# Side-chain replacements in an antibody Fv against a MoaD/ThiS family protein

The target is a MoaD/ThiS family protein from Nitrospirota: MVTVLVLGNTLRDAVGESQIEVDLAAPTTVKKLIEANPDQLGGLLRFIVSREALITVNKKIGTEDSPVKDGDTVKFAHQSRTSYDGTRDIPI

The starting Fv, with heavy and light chains each numbered sequentially: VH: QVHLVQSGAEVKKPGASVKVSCKASGYTFTKSYIHWVRQAPGQRLEWMGWILAGSGTTRYSQKFQDRVTITRDTSASTAYMELSSLRSEDTAVYYCALERPNSLILAPLIWGQGTMVTVSS VL: DIVMTQSPDSLAVSLGERATINCKSSQNVLYSDFNKNFLAWYQQKPGQPPKLLFYWASTRASGVPDRFSGSGSGTDFTLTISSLQAEDVAVYYCHQSYHDPPTFGGGTKVEIK

Folding the sequences together gives this model.
Amino acid sequence: MVTVLVLGNTLRDAVGESQIEVDLAAPTTVKKLIEANPDQLGGLLRFIVSREALITVNKKIGTEDSPVKDGDTVKFAHQSRTSYDGTRDIPI
Amino acid sequence: QVHLVQSGAEVKKPGASVKVSCKASGYTFTKSYIHWVRQAPGQRLEWMGWILAGSGTTRYSQKFQDRVTITRDTSASTAYMELSSLRSEDTAVYYCALERPNSLILAPLIWGQGTMVTVSS
Amino acid sequence: DIVMTQSPDSLAVSLGERATINCKSSQNVLYSDFNKNFLAWYQQKPGQPPKLLFYWASTRASGVPDRFSGSGSGTDFTLTISSLQAEDVAVYYCHQSYHDPPTFGGGTKVEIK
């Protein structure tokens, strides 16, 4: 099982839940976890693409490409877009 | 069965504001994005912004962000778009359009009938 | 902003014949890890709002007749009407939603020859 935590009114509204348990047969990535579970997690995609979602995997800052394995906790929090610095799309 | 019904046509002078309403029925309003898209005569469709009806979170096109305000009233299942400092080039049909979250479609499914806004001096 | 370029601007086709509408995006709209093109097609008849025909380039929306088909990937997309009917007279728009802001093509007007 992978535990997905969704923080903040915006992301919870887009997803419909604050905590989701997802069964995982093999290691994957954050974005593939979303693709495989569109009815539970699909609402996150817009905010990931628009750089308005802070992603952590097991309390460490990650991205949509971060690896995910059985027993992991993936957290999504809503954040404002950063000002342009040329090298970062998601603020810490 | 899902319907978006918009308020009626408006005639405005330059410098005025307009507020268009969009009432949803046959669907849970708080489980929707409401987009606002305009179409000037003979021109392409132009996205203005959206509101996530449950939380009230908004996004605006950079072109309109200084002049547009999108709001909603969840008890009335109604979204509003207000455009200020009107100019003649704002003459267009204004549409609201509903997108369902949590679907990976990322595109409006149902459109309102449109509201003609005419700006003339 | 992503520019969506449609061709032709207008198209006259005899009833029962094939109509072909092309759309090119200035950047890739394929989200490769999902294998989804965030490309939609809308039909707009005179005096009416747009109606969704396709999403993900080739997935048919509910109630859309089988004579319509969508194809393509990445930057090049096609909408085809295999046998044009009188009720298919409209302007057709492609739309991308992968890159912010979402943008529409300039439209292709389909008429009966």

All structures and outcomes here come from computed predictions, not from measurements.

## Round 1: heavy Glu99Tyr

Heavy Glu99, in CDR-H3, forms a salt bridge with Arg46 on a target helix. Compared with the starting design, which is the initial baseline, Glu99Tyr produces far looser predicted binding.

No reliable pose emerges. Tyrosine is bulky and neutral, so it probably leaves the arginine without a charged partner. Glutamate stays.

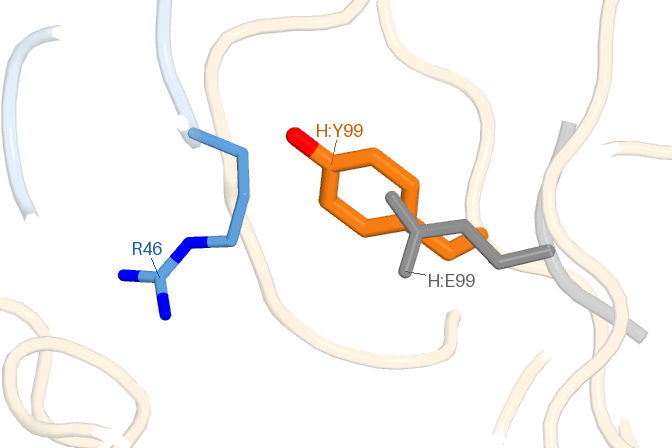
Heavy Glu99Tyr beside target Arg46, with the old side chain in gray, the new one in orange and the target in blue. In every panel, a dashed line is a polar contact in that particular model; the description keeps to bonds found in a majority of the models.

## Round 2: heavy Thr57Val

Heavy Thr57, in CDR-H2, rests against target Thr10 and hydrogen-bonds to it. The Thr57Val change sharply decreases the binder's predicted affinity and is dropped.

The complex cannot be modelled with confidence. Valine has nearly the shape of threonine but a methyl in place of the hydroxyl, which suggests that the hydrogen bond is what matters.

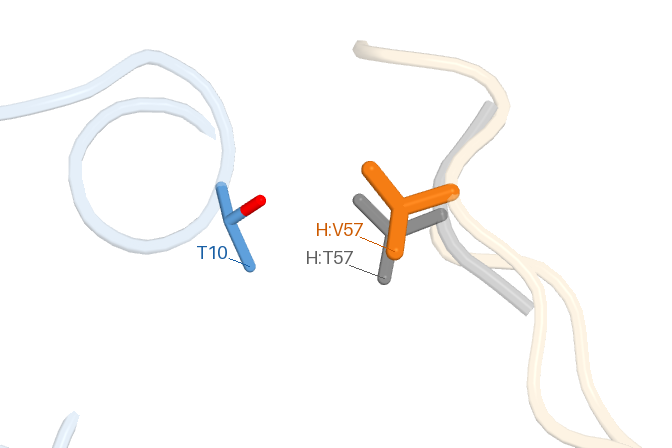
Heavy Thr57Val beside target Thr10.

## Round 3: heavy Leu106Gly

Heavy Leu106, in CDR-H3, lies against target Arg46. For binding to the target, Leu106Gly is predicted to be highly detrimental.

The binder finds no convincing placement. Glycine removes the side chain and frees the backbone, so the loop may lose its support. Leucine is retained.

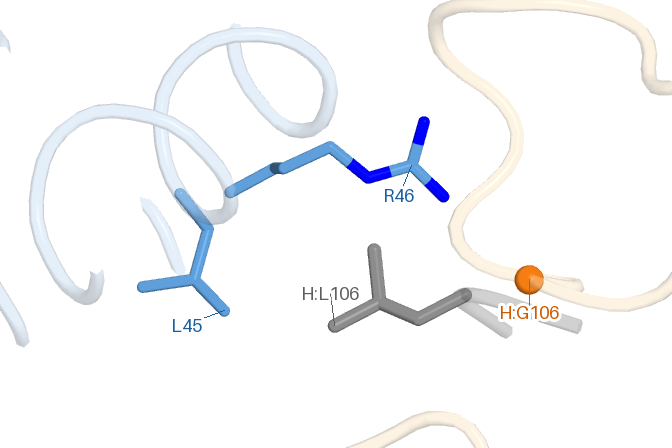
Heavy Leu106Gly with target Leu45 and Arg46.

## Round 4: heavy Ser55Thr

Heavy Ser55, in CDR-H2, touches target Asn9 and Asp13, hydrogen-bonding to the aspartate through both backbone and side chain. The Ser55Thr form is predicted to perform on a par with the baseline.

Threonine preserves these contacts, probably because it keeps a hydroxyl. Elsewhere, heavy Leu106 gains contact with target Leu45, while heavy Asn102 stops packing against target Val15. With no clear gain, serine stays.

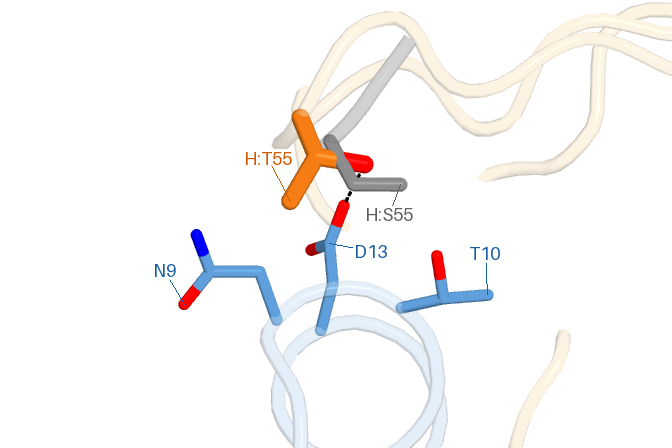
Heavy Ser55Thr with target Asn9, Thr10 and Asp13.

## Round 5: heavy Leu52Gly

Heavy Leu52, in CDR-H2, covers the helical target residues Thr10, Asp13 and Ala14. The complex bearing Leu52Gly is expected to be much looser than the baseline complex.

No trustworthy pose results. Deleting the side chain likely leaves a gap against the helix, and the replacement is discarded.

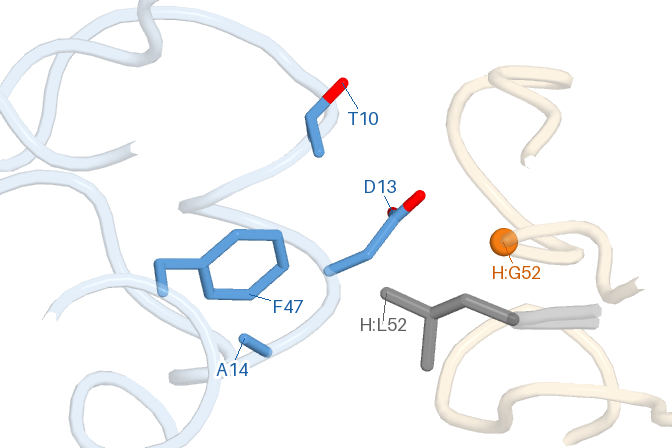
Heavy Leu52Gly with target Thr10, Asp13, Ala14 and Phe47.

## Round 6: light Phe34Leu

Light Phe34, in CDR-L1, sits against target Lys31, Ile34, Glu35 and Leu45. When the binder is modified through Phe34Leu, its predicted affinity falls steeply.

The pose is too uncertain to read. Leucine is still hydrophobic, but its branched shape may be a poor substitute for a flat ring. The baseline stands.

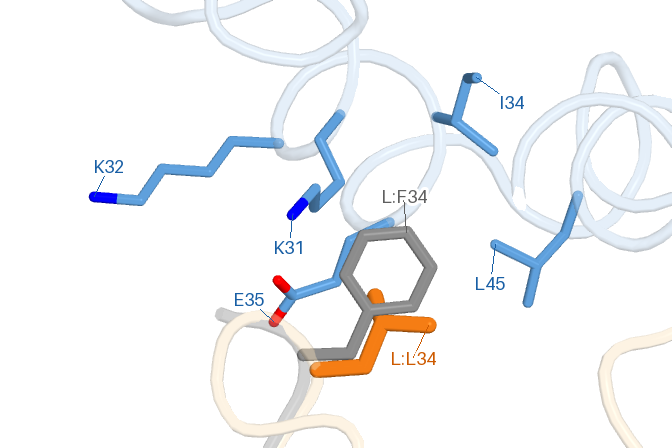
Light Phe34Leu with target Lys31, Lys32, Ile34, Glu35 and Leu45.

## Round 7: light Lys36Arg

Light Lys36, in CDR-L1, has no lasting contact with the target. Compared with the baseline, Lys36Arg produces tighter predicted binding.

Arginine keeps the positive charge and makes no consistent target contact either, so the contacts do not explain the gain. The replacement joins the baseline.

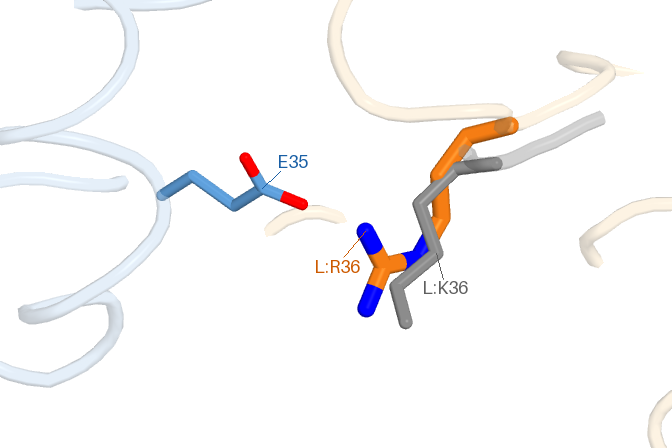
Light Lys36Arg with target Glu35.

## Round 8: heavy Leu104Asp

Heavy Leu104, in CDR-H3, leans on target Pro38, Gly42 and Leu45. The Leu104Asp change does not appreciably alter predicted affinity.

Aspartate only grazes those residues, while light Tyr31 gains a hydrogen bond to target Glu64. That bond may offset the lost packing, or the packing may contribute little. Leucine stays.

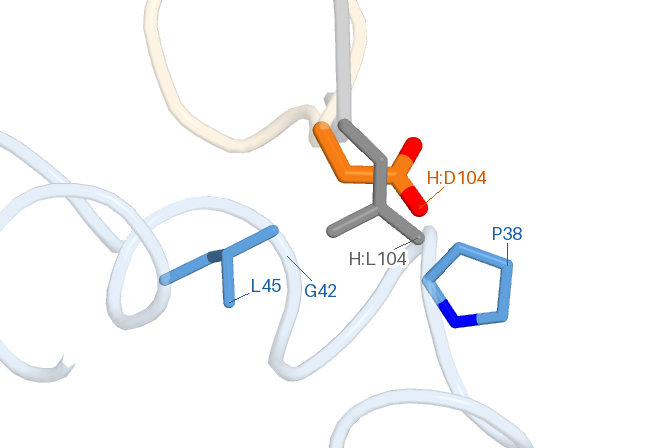
Heavy Leu104Asp with target Pro38, Gly42 and Leu45.

## Round 9: heavy Arg59Tyr

Heavy Arg59, in CDR-H2, forms a salt bridge with Glu52 on a target loop, but also lies near the like charge of target Arg81. For predicted binding, Arg59Tyr is strongly detrimental.

Modelling yields no dependable arrangement. The salt bridge seems to be worth more than any relief from repulsion, and arginine is kept.

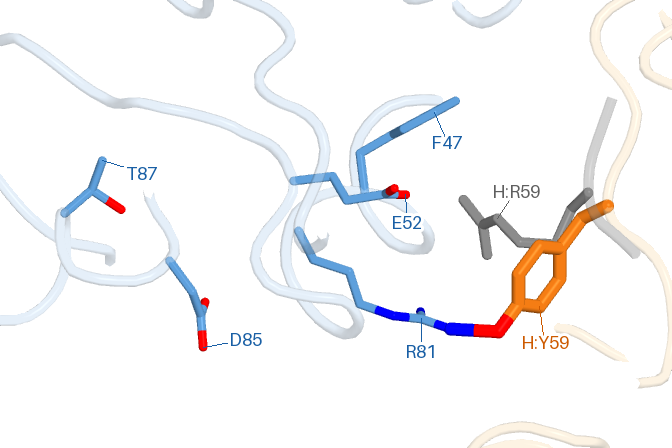
Heavy Arg59Tyr with target Phe47, Glu52, Arg81, Asp85 and Thr87.

## Round 10: light Phe34His

Light Phe34 still contacts target Lys31, Ile34, Glu35 and Leu45. Against the target, the Phe34His form is predicted to perform better than the baseline.

Histidine packs against target Lys32 and Glu35 and hydrogen-bonds to the glutamate. Light Tyr31 gains a hydrogen bond to target Glu64, while heavy Leu52 loses contact with target Thr10. Unlike leucine, histidine keeps a flat ring, and its polar nitrogens plausibly suit this charged helical surface. It is carried forward alongside light Arg36.

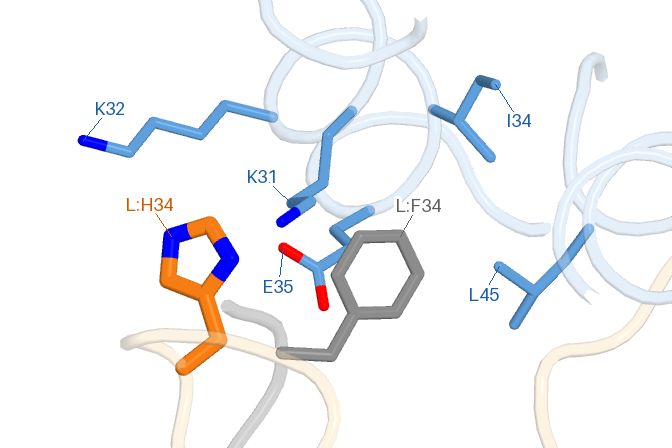
Light Phe34His with target Lys31, Lys32, Ile34, Glu35 and Leu45.

## Round 11: heavy Leu106Phe

In the current baseline, heavy Leu106 touches target Leu45 and Arg46. The complex bearing Leu106Phe is expected to be about as tight as the baseline complex.

Phenylalanine meets the same residues. Read together with the glycine result, this suggests a need for hydrophobic bulk, with some freedom in its shape. Leucine remains.

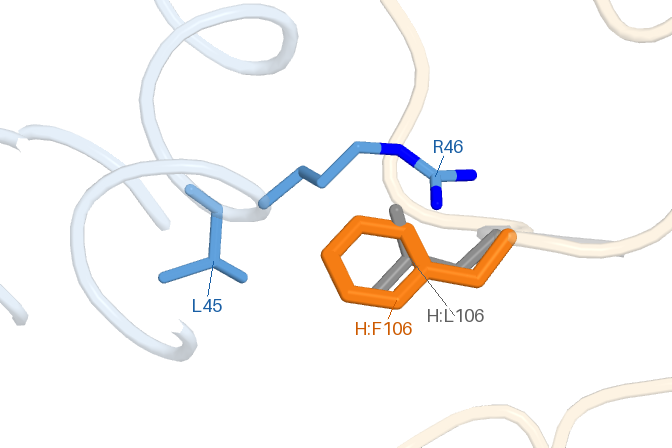
Heavy Leu106Phe with target Leu45 and Arg46.

## Round 12: heavy Ser103Thr

Heavy Ser103, in CDR-H3, makes no persistent target contact. With Ser103Thr, the binder's predicted affinity rises.

Threonine just brushes target Pro38 and Asp39, while contacts disappear between heavy Leu106 and target Arg46 and between light Tyr31 and target Val49. These shifts hardly explain the gain, though threonine's β-branch may steady the loop. The replacement enters the baseline.

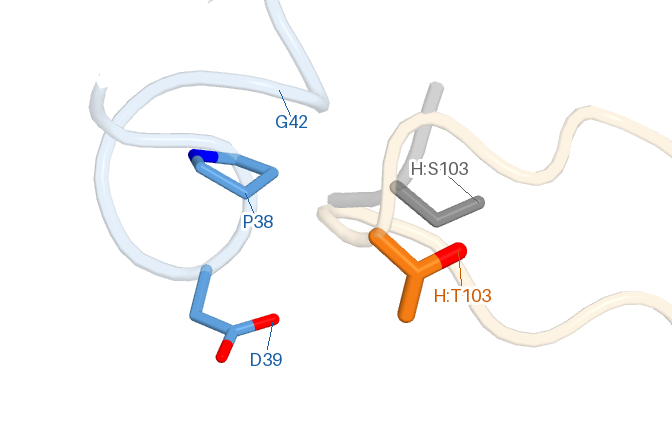
Heavy Ser103Thr with target Pro38, Asp39 and Gly42.

## Round 13: heavy Pro101Gln

Heavy Pro101, in CDR-H3, rests on target Ala14. Relative to the baseline, Pro101Gln produces much looser computed binding.

Glutamine hydrogen-bonds to the backbone of target Asp13 and Ala14, light Arg36 gains a salt bridge to target Glu35, and heavy Leu106 regains target Arg46. However, heavy Tyr33 loses its hydrogen bond to that arginine, and target Asp13 loses both its packing with heavy Leu52 and its bond to the heavy Gly54 backbone. Proline's rigidity may keep the neighboring loops in register, a role the new bonds apparently cannot fill. Proline stays.

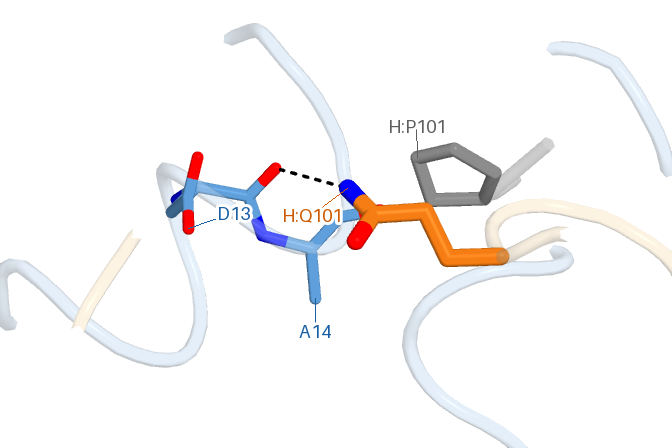
Heavy Pro101Gln with target Asp13 and Ala14.

## Round 14: light Pro101His

Light Pro101, in CDR-L3, has no stable contact with the target. The Pro101His change greatly decreases predicted affinity and is rejected.

Histidine does not engage the target either, yet the heavy chain's contacts shift. Heavy Tyr33 trades its hydrogen bond to target Arg46 for packing against target Phe47, and heavy Leu106 gains packing and a backbone hydrogen bond with that arginine. Heavy Leu52 and Ser55 lose touch with target Asp13 and Asn9, respectively. This proline may therefore shape the binding surface indirectly.

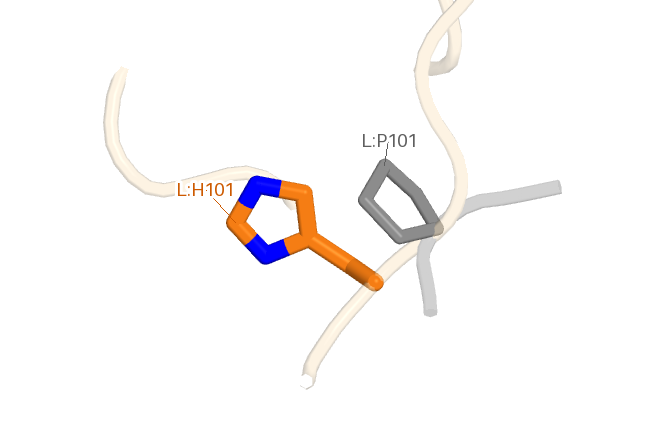
Light Pro101His, with no target residue near enough to draw.

## Round 15: heavy Ser55Thr

On the updated baseline, heavy Ser55 still touches target Asn9 and Asp13, with the same hydrogen bonds to the aspartate. This time, Ser55Thr is predicted to be detrimental to binding.

Threonine keeps its packing and side-chain bond with target Asp13, but loses the backbone bond and the contact with target Asn9. Its extra methyl, tolerated in round 4, may fit less easily after the intervening replacements. Serine is kept.

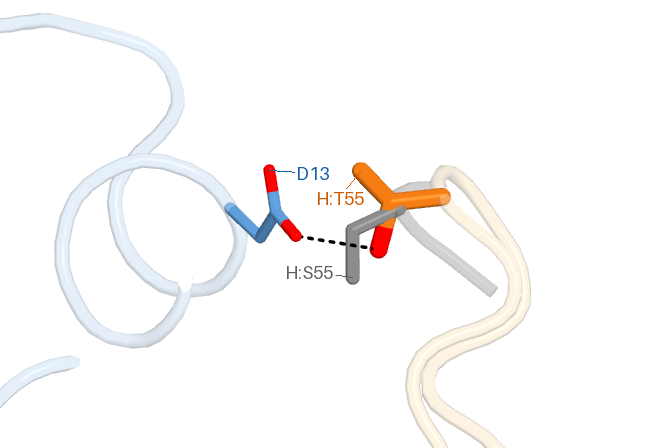
Heavy Ser55Thr beside target Asp13, with the old binder laid onto the new pose.

## Round 16: light His34Leu

Light His34 now lies against target Glu35 and Ala36, without its earlier hydrogen bond. The His34Leu form is predicted to perform far worse than the baseline.

Leucine contacts target Glu35 and Leu45. Heavy Leu106 regains target Arg46, while heavy Tyr33 loses its hydrogen bond to it. Leucine fares poorly in place of both phenylalanine and histidine, which points to a preference for a flat ring. Histidine stays.

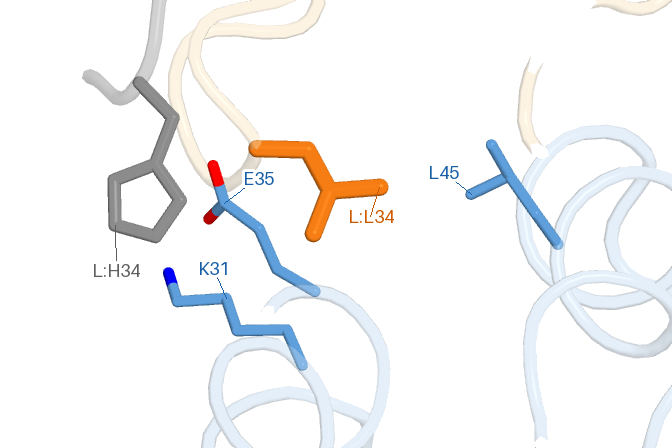
Light His34Leu with target Lys31, Glu35 and Leu45, with the old binder laid onto the new pose.

## The resulting design and what the target wants

The best design combines light Lys36Arg, light Phe34His and heavy Ser103Thr. Its interface is modelled with confidence, and its predicted binding is far better than that of the starting Fv.

Its sequence is: VH: QVHLVQSGAEVKKPGASVKVSCKASGYTFTKSYIHWVRQAPGQRLEWMGWILAGSGTTRYSQKFQDRVTITRDTSASTAYMELSSLRSEDTAVYYCALERPNTLILAPLIWGQGTMVTVSS VL: DIVMTQSPDSLAVSLGERATINCKSSQNVLYSDHNRNFLAWYQQKPGQPPKLLFYWASTRASGVPDRFSGSGSGTDFTLTISSLQAEDVAVYYCHQSYHDPPTFGGGTKVEIK

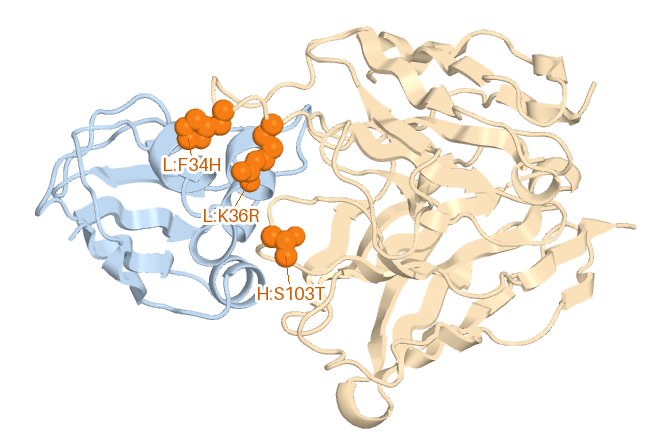
The whole final complex, with the target in pale blue, the binder in pale orange and the side chains that differ from the start as orange spheres.

The predictions favor matched charges: an acid at heavy 99 for target Arg46, and a base at heavy 59 for target Glu52. Heavy Tyr33 and Trp50 also flank target Arg46, and heavy Asn102 bonds to the target backbone, although these positions are untested. Along target Asn9 to Ala14, the preference is for hydrophobic bulk at heavy 52 and small hydroxyl side chains, serine at heavy 55 and threonine at heavy 57.

Near target Glu35, the predictions favor a ring at light 34, with polar histidine ahead of phenylalanine. Arginine at light 36 and threonine at heavy 103 help despite little direct contact. In the backgrounds tried, heavy 104 tolerates aspartate and heavy 106 tolerates phenylalanine.

The same predictions argue against trading the heavy chain's salt bridges for tyrosine, cutting heavy 52 or 106 down to glycine, removing the hydroxyl at heavy 57, placing leucine at light 34, or disturbing Pro101 in either chain.